The target is a NIPSNAP family protein from Gluconacetobacter: MISEERKYRLVPGSMAEFISLYKAEGYPIISRYATLVGCWTHESGVLNTISFIWSYDSFVERDRQRQLLAANPQWQDFNRKIIGFITFQESIFLKSISLS

The starting binder is an antibody Fv, numbered sequentially along each chain: VH: EVQLVESGGGLVQPGGSLRLSCATSGFSIGQSFMSWVRQAPGKGLVWIGEVTAGTDETNYTPSLKDQFTISRDNAKNTLYLQMNSLRAEDTAVYYCTRGLDLGDIPIQGILEYWGQGTLVTVSS VL: DIQMTQSPSSLSASVGDRVTITCRASQDIKKWLNWYQQKPGKAPKLLIYYTSRLQSGVPSRFSGSGSGTDFTFTISSLQPEDIATYYCQQSDSSPVTFGQGTKLEIK

Here is the predicted structure of the unmutated complex.
């Protein structure tokens, strides 16, 4: 199992609108292709930043699911709506560890 | 690192056919919008068409649709342009491009990466 | 097809000058307007996307503005390495289309 953190820096003042749009339109789509571990706004450091952590069974499965997501017409329409919000983005892959 | 390398250009006679290839690396070609753009000597840029992210669907400039076919082979990370019934006005440098991607969010129509181009000359 | 018209077709300016290029679309393209730089003998390079977003690694002297049908590209202080042809391009609808280009030279 792998996890991917998607970090988005947004246009100042746009966080509430971005979250509303993602909740109404983005999440219902992408959740068919990936499992959300969590979503956070950054309360310190680089402000106006939101992180999503997604999980997949493997890198191969992630590639397969991202290709299917990319082909989804509603996802393509959603992407056109959010381009204006995003000023920076970053992907970080995370490996699970067990502490028990 | 994203890389795009066109090949297959050269001299061809009017009425002939040619297939261009674009070898890619550093990204998943199947998840990206991929396009061909041409530029005749001393002229501007003309978008030929694209293959869409995640599918084999294509879009073309209407006046070029009957003459050109875009395809890709995801396993080989290669984009193709099949050119038919070539005429002197098709003489140009042909560029392979990859669309903008905002963290696995492929964006249609914004051409982020360009290859070096390959010259096709249609002449007797 | 959406026609894109650039003005001027060519211009000559001195190092340090402010340079402005305009682009007009034949119909409303909202903010789906992009700018490319092409140096002689090279492939085009994306500079600005979605009207005003600077591509990574592009110097801050480059900027873009506008919406709807009228768009502006600006170089705040022209540098010798900015000699190129500049193209606007709409990505609102298929087929994507380019302006005819603006050739920029240094006096």
């Amino acid at each position: 199992m792998i996890s991917e953190e998607r970090k988005y820096r947004l246009v100042p003042g746009s966080m509430a609108e971005f979250i509303s749009l993602y909740k109404a339109e983005g999440y219902p789509i992408i959740s068919r292709y990936a499992t959300l571990v969590g979503c956070w706004t950054h309360e310190s450091g680089v402000l106006n930043t939101i992180s999503f952590i997604w999980s997949y069974d493997s890198f191969v499965e992630r590639d397969r699911q991202r290709q299917l997501l990319a082909a989804n017409p509603q996802w393509q329409d959603f992407n056109r709506k959010i381009i204006g919000f995003i000023t920076f983005q970053e992907s970080i892959f995370l490996k699970s560890i067990s502490l028990s | 690192e994203v890389q795009l390398v066109e090949s297959g250009g050269g001299l061809v006679q009017p009425g002939g056919s040619l297939r261009l290839s674009c070898a890619t690396s550093g990204f998943s070609i199947g998840q990206s919008f991929m396009s061909w753009v041409r530029q005749a000597p001393g002229k501007g840029l003309v978008w030929i068409g694209e293959v869409t992210a995640g599918t084999d669907e294509t879009n073309y400039t209407p006046s070029l649709k009957d003459q050109f076919t875009i395809s890709r082979d995801n396993a080989k990370n290669t984009l193709y342009l099949q050119m038919n019934s070539l005429r002197a006005e098709d003489t140009a440098v042909y560029y392979c491009t990859r669309g903008l991607d905002l963290g696995d969010i492929p964006i249609q129509g914004i051409l982020e990466y360009w290859g070096q181009g390959t010259l096709v000359t249609v002449s007797s | 097809d959406i026609q894109m018209t650039q003005s001027p077709s060519s211009l000559s300016a001195s190092v340090g000058d402010r340079v402005t290029i305009t682009c007009r679309a034949s119909q409303d393209i909202k903010k789906w307007l992009n700018w490319y730089q092409q140096k002689p003998g090279k492939a085009p390079k994306l500079l600005i996307y979605y009207t005003s977003r600077l591509q990574s690694g592009v110097p801050s002297r480059f900027s873009g503005s506008g919406s709807g049908t009228d768009f502006t590209f600006t170089i705040s202080s022209l540098q010798p390495e900015d000699i190129a042809t500049y193209y606007c391009q709409q990505s609102d609808s298929s087929p994507v289309t380019f302006g005819q280009g603006t050739k920029l030279e240094i006096k």

The site is mostly helical, with a few strand residues alongside. The target offers a charged patch of Glu4, Arg62, Asp63 and Arg66, and a greasier surface around Ile83. CDR-H3 spans both, CDR-H1 sits by Asp63, and VL gathers around Arg80, Ile83 and Gly84. Every structure and change in binding here is computed, not measured.

## Step 1: VH Gln31

What happens on changing VH glutamine 31 to proline? This CDR-H1 glutamine hydrogen-bonds to the target's Asp63 backbone and rests against Arg66 and Gln67.

The variant is predicted to bind better and becomes the current lead. Pro31 keeps only the Gln67 contact, while VH Pro106 gains a backbone hydrogen bond to target Asn79. Proline may stiffen the loop in a useful shape.

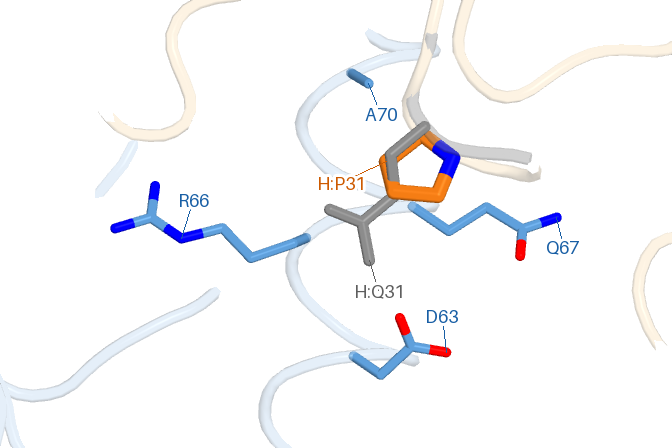
VH glutamine 31 (gray) to proline (orange), with target Asp63, Arg66, Gln67 and Ala70 (blue). Only one of the repeated predictions is pictured each time, with dashes for its possible hydrogen bonds; the text follows the consensus of the predictions, so the two can differ.

## Step 2: VH Gly103

What about VH glycine 103 to tryptophan, in CDR-H3? The glycine's backbone hydrogen-bonds to target Gln89.

Predicted binding is about the same, so the lead stays. The pose shifts, with Trp103 lying against the target's Ile86, Phe88 and Gln89 and its backbone bonding to Arg6. Lost links to Asp63, Arg66 and Ala71 probably offset the gains.

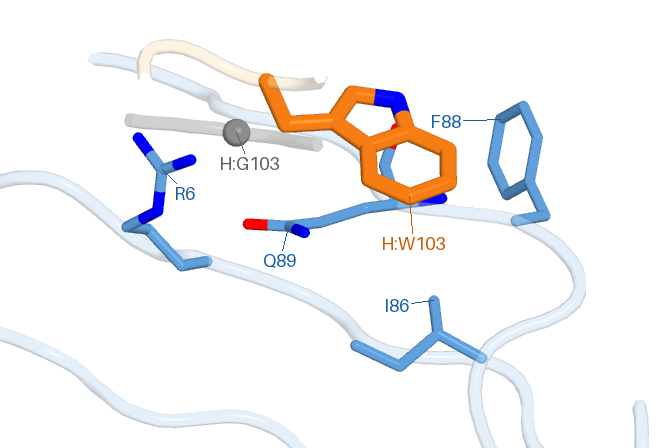
VH glycine 103 to tryptophan, with target Arg6, Ile86, Phe88 and Gln89.

## Step 3: VH Asp104

How does VH aspartate 104 to glutamate fare? The aspartate forms salt bridges with target Arg62 and Arg66, but lies near the like-charged Glu4.

This swap underperforms in silico and is dropped. Glu104 pairs with Arg6 and Arg62 and remains close to Glu4, while VH Ile105 and Pro106 lose their hold on target Ile82 and Asn79. The longer acid seems to disturb the loop without relieving the repulsion.

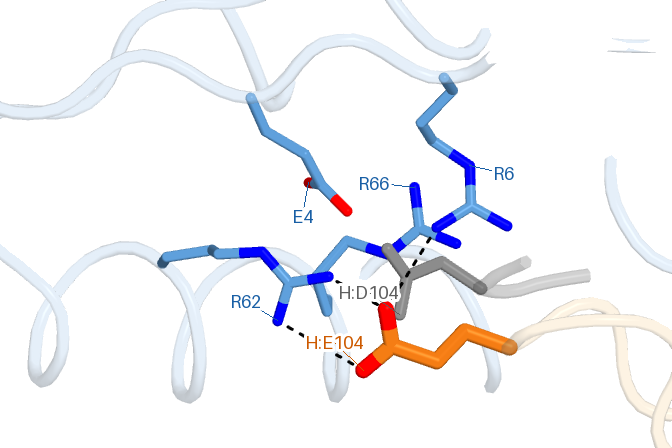
VH aspartate 104 to glutamate, with target Glu4, Arg6, Arg62 and Arg66.

## Step 4: VH Pro31

What does VH proline 31 to arginine do? The proline leans on target Gln67.

The prediction hardly moves, and proline stays. Arg31 forms a salt bridge with target Asp63, but it also approaches the positive Arg62, and VH Ser28 loses its bond to Asp63. These effects may cancel.

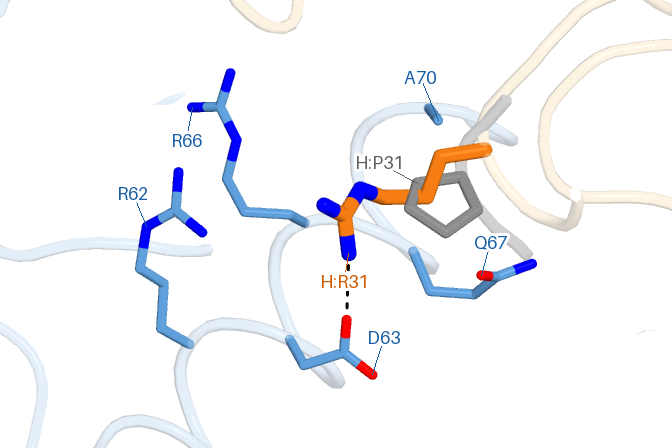
VH proline 31 to arginine, with target Arg62, Asp63, Arg66, Gln67 and Ala70.

## Step 5: VH Ala53 and Gly103

What if VH alanine 53 to glutamate is paired with VH glycine 103 to proline? Ala53, in CDR-H2, just grazes target Ala70, Ala71 and Gln76, and Gly103 bonds to Gln89 through its backbone.

The pair is predicted to bind far worse and is discarded. No reliable pose emerges, so there are no contacts to interpret. Proline restricts the backbone and glutamate adds bulk and charge, but neither can be singled out.

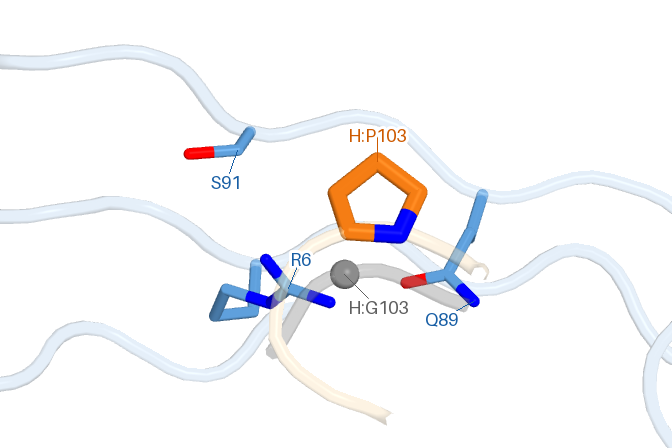
VH glycine 103 to proline, with target Arg6, Gln89 and Ser91.

## Step 6: VH Ser28

Does VH serine 28 to asparagine matter? This CDR-H1 serine hydrogen-bonds to target Asp63.

The two perform alike in silico, and serine is kept. Asn28 makes the same bond, suggesting that either small polar side chain can serve.

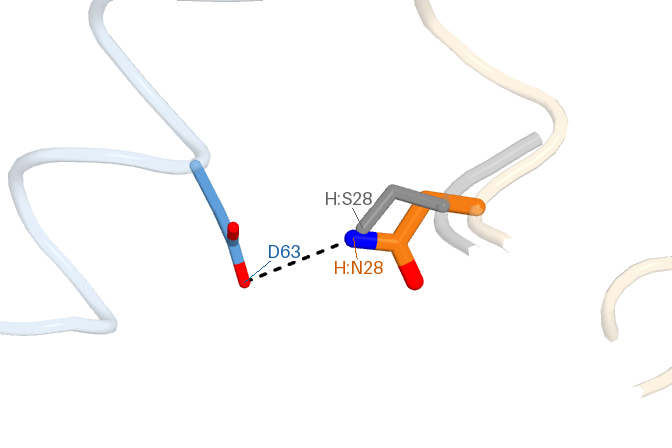
VH serine 28 to asparagine, with target Asp63.

## Step 7: VH Asp104

What comes of VH aspartate 104 to tyrosine? The aspartate still sits between the attraction of target Arg62 and Arg66 and the repulsion of Glu4.

Tyrosine is predicted to bind better, giving a new lead. It hydrogen-bonds to the target's Glu4, Tyr56 and Arg62, packs against these and Arg66, and bonds to Trp75 through its backbone. Filling this space without a negative charge appears to be worth more than the salt bridges.

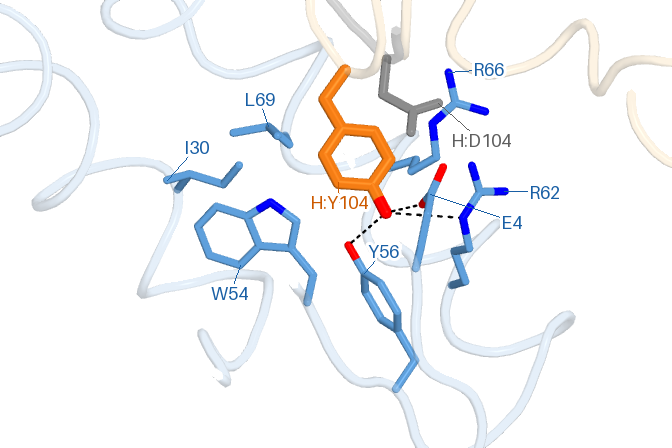
VH aspartate 104 to tyrosine, with target Glu4, Ile30, Trp54, Tyr56, Arg62, Arg66 and Leu69.

## Step 8: VH Ile107

How about VH isoleucine 107 to glutamate? This CDR-H3 residue rests on target Asn79 and Ile83.

Predicted binding is essentially unchanged, and the swap is not kept. Glu107 touches the same residues, perhaps through its methylene groups. VH Pro106 loses its bond to Asn79 and VH Tyr104 its packing on Glu4, at no evident cost.

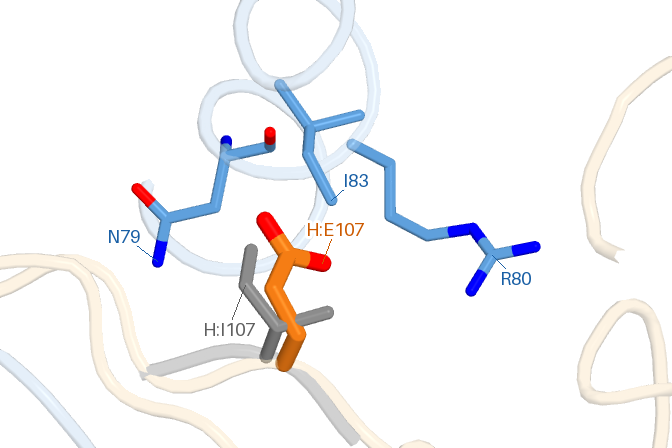
VH isoleucine 107 to glutamate, with target Asn79, Arg80 and Ile83.

## Step 9: VH Ser28

What follows from VH serine 28 to alanine? The swap removes the hydroxyl that bonds to target Asp63.

The variant underperforms badly in silico, so serine remains. Ala28 only brushes target Gln67, and CDR-H3 loses contacts with Tyr8 and Glu4. The Asp63 bond may help seat the whole binder, although steps 2 and 4 lost it without penalty while gaining other contacts.

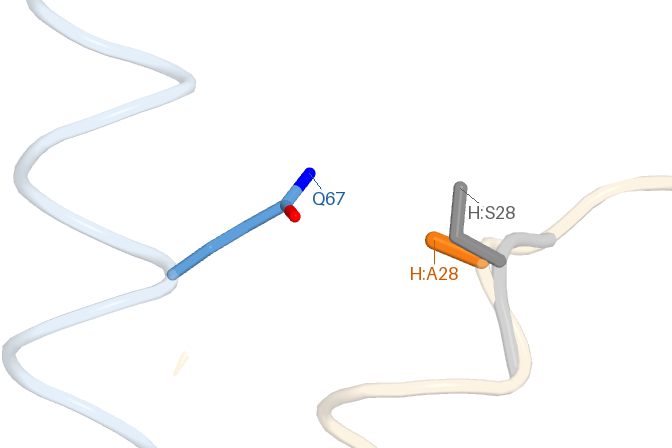
VH serine 28 to alanine near target Gln67, with the old binder laid onto the new pose.

## Step 10: VL Tyr49

What is the effect of VL tyrosine 49 to phenylalanine? This framework residue lies against target Ile83.

No real difference is predicted, and the lead is unchanged. Phe49 covers Ile83 too, so the ring probably matters more than the hydroxyl.

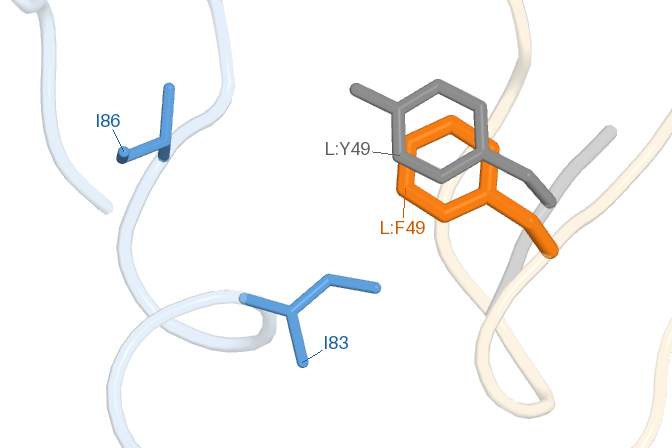
VL tyrosine 49 to phenylalanine, with target Ile83 and Ile86.

## Step 11: VH Pro31

What if VH proline 31 to glutamine restores the starting residue? In the current lead, the proline only lightly touches target Arg66, Gln67 and Ala70.

The reversal is predicted to bind far worse and is set aside. Gln31 meets Gln67, but VH Gly103 loses its bond to target Tyr8, and VH Tyr104 loses contacts with Glu4 and Arg62. This fits proline acting through loop shape, a role that arginine may have made up for with its salt bridge.

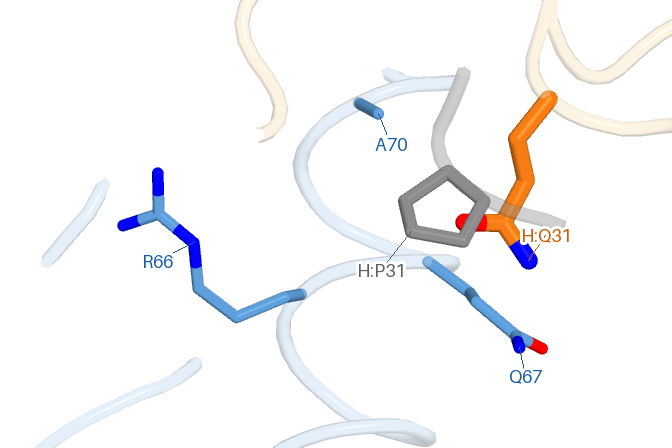
VH proline 31 to glutamine, with target Arg66, Gln67 and Ala70.

## Step 12: VH Leu102

How does VH leucine 102 to methionine turn out? In the current lead, this CDR-H3 leucine's backbone hydrogen-bonds to target Arg6.

Methionine underperforms by a wide margin in silico, so leucine stays. Met102 keeps that bond and packs against target Ile83 and Gln89, yet nearby loop residues lose hydrogen bonds to Tyr8, Arg62 and Asn79. The branched leucine may hold the loop in place better than the flexible methionine.

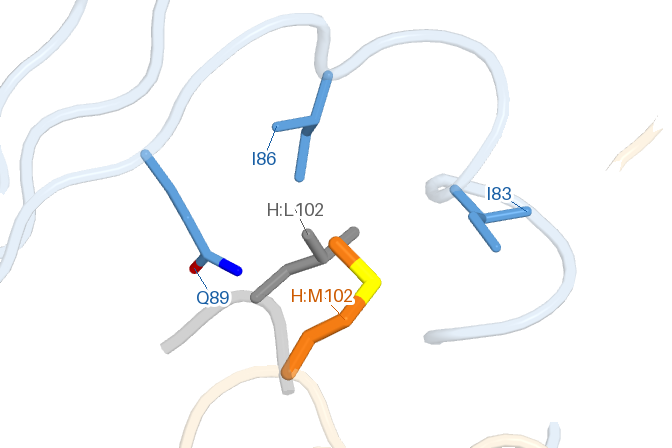
VH leucine 102 to methionine, with target Ile83, Ile86 and Gln89.

## Step 13: VH Tyr104 and VL Arg53

What do VH tyrosine 104 to leucine and VL arginine 53 to glycine do together? Tyr104 engages target Glu4, Tyr56, Arg62 and Arg66, while Arg53, in CDR-L2, touches Gly84 and bonds to its backbone.

The combination is predicted to bind better, and both swaps enter the lead. Leu104 packs against target Arg6 and Arg66 and keeps the backbone bond to Trp75, while Gly53 makes no lasting contact. With hydrogen bonds lost, the contacts do not explain the gain, and neither swap can be credited alone.

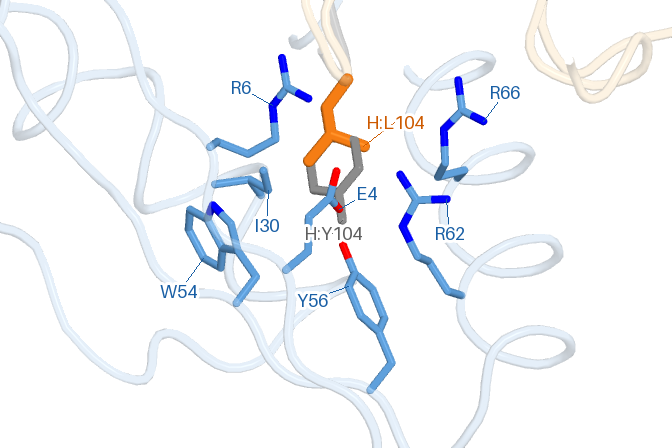
VH tyrosine 104 to leucine, with target Glu4, Arg6, Ile30, Trp54, Tyr56, Arg62 and Arg66.

## Step 14: VH Ser28

Where does VH serine 28 to tyrosine take the design? The serine still hydrogen-bonds to target Asp63.

Tyrosine is predicted to bind worse and is not adopted. It rests against Asp63 without bonding, probably because its hydroxyl reaches too far.

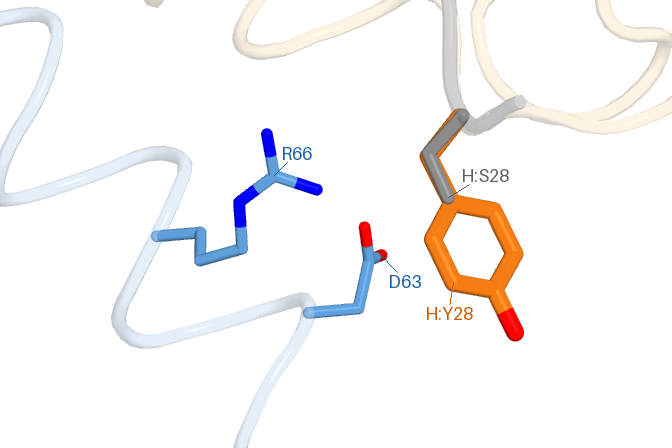
VH serine 28 to tyrosine, with target Asp63 and Arg66.

## Step 15: VL Trp32

What changes with VL tryptophan 32 to phenylalanine? This CDR-L1 ring lies against target Arg80 and Ile83.

The variant is level with the lead in silico, and tryptophan stays. Phe32 keeps Arg80 but not Ile83, and VL Lys30 now sits near the like-charged Arg80. Other residues cover Ile83, which may explain the tolerance.

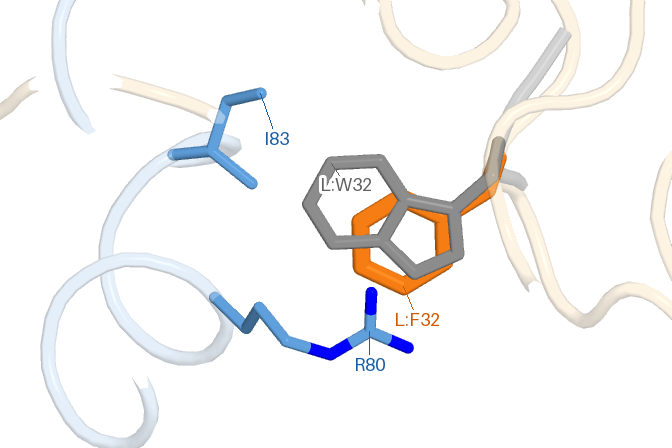
VL tryptophan 32 to phenylalanine, with target Arg80 and Ile83.

## What this target wants

The best design comes from step 13 and carries VH Pro31, VH Leu104 and VL Gly53. It has a confidently modelled interface and is predicted to bind far better than the start.

Its sequence is: VH: EVQLVESGGGLVQPGGSLRLSCATSGFSIGPSFMSWVRQAPGKGLVWIGEVTAGTDETNYTPSLKDQFTISRDNAKNTLYLQMNSLRAEDTAVYYCTRGLDLGLIPIQGILEYWGQGTLVTVSS VL: DIQMTQSPSSLSASVGDRVTITCRASQDIKKWLNWYQQKPGKAPKLLIYYTSGLQSGVPSRFSGSGSGTDFTFTISSLQPEDIATYYCQQSDSSPVTFGQGTKLEIK

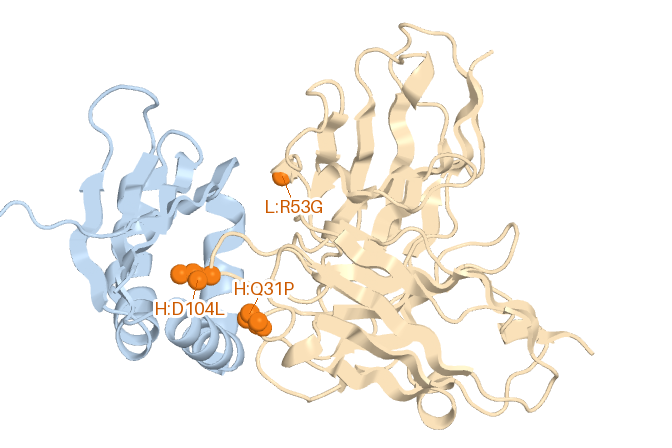
The final complex, with the target pale blue, the binder pale orange and side chains that differ from the start as orange spheres.

The predictions favor a largely hydrophobic CDR-H3, with VH Leu102, Ile105 and Ile107 covering the target's Tyr8, Asn79, Ile82, Ile83 and Ile86, and backbone hydrogen bonds to Tyr8, Trp75 and Asn79. At VH 104 they favor a bulky, uncharged residue: tyrosine, or leucine as tested alongside VL Gly53. Salt bridges sit at VH Asp101 and VL Asp92, facing target Arg66 and Arg80, though neither was varied.

In CDR-H1, they favor serine or asparagine at VH 28 to bond with target Asp63, and proline at VH 31, with arginine comparable. Aromatic rings at VL 32, 49 and 50 surround target Arg80 and Ile83, and phenylalanine is tolerated at the first two.

They argue against an acid at VH 104, alanine or tyrosine at VH 28, glutamine at VH 31, methionine at VH 102, and VH Glu53 combined with Pro103. Swaps that add local contacts while loosening CDR-H3 elsewhere tend to bring no predicted gain.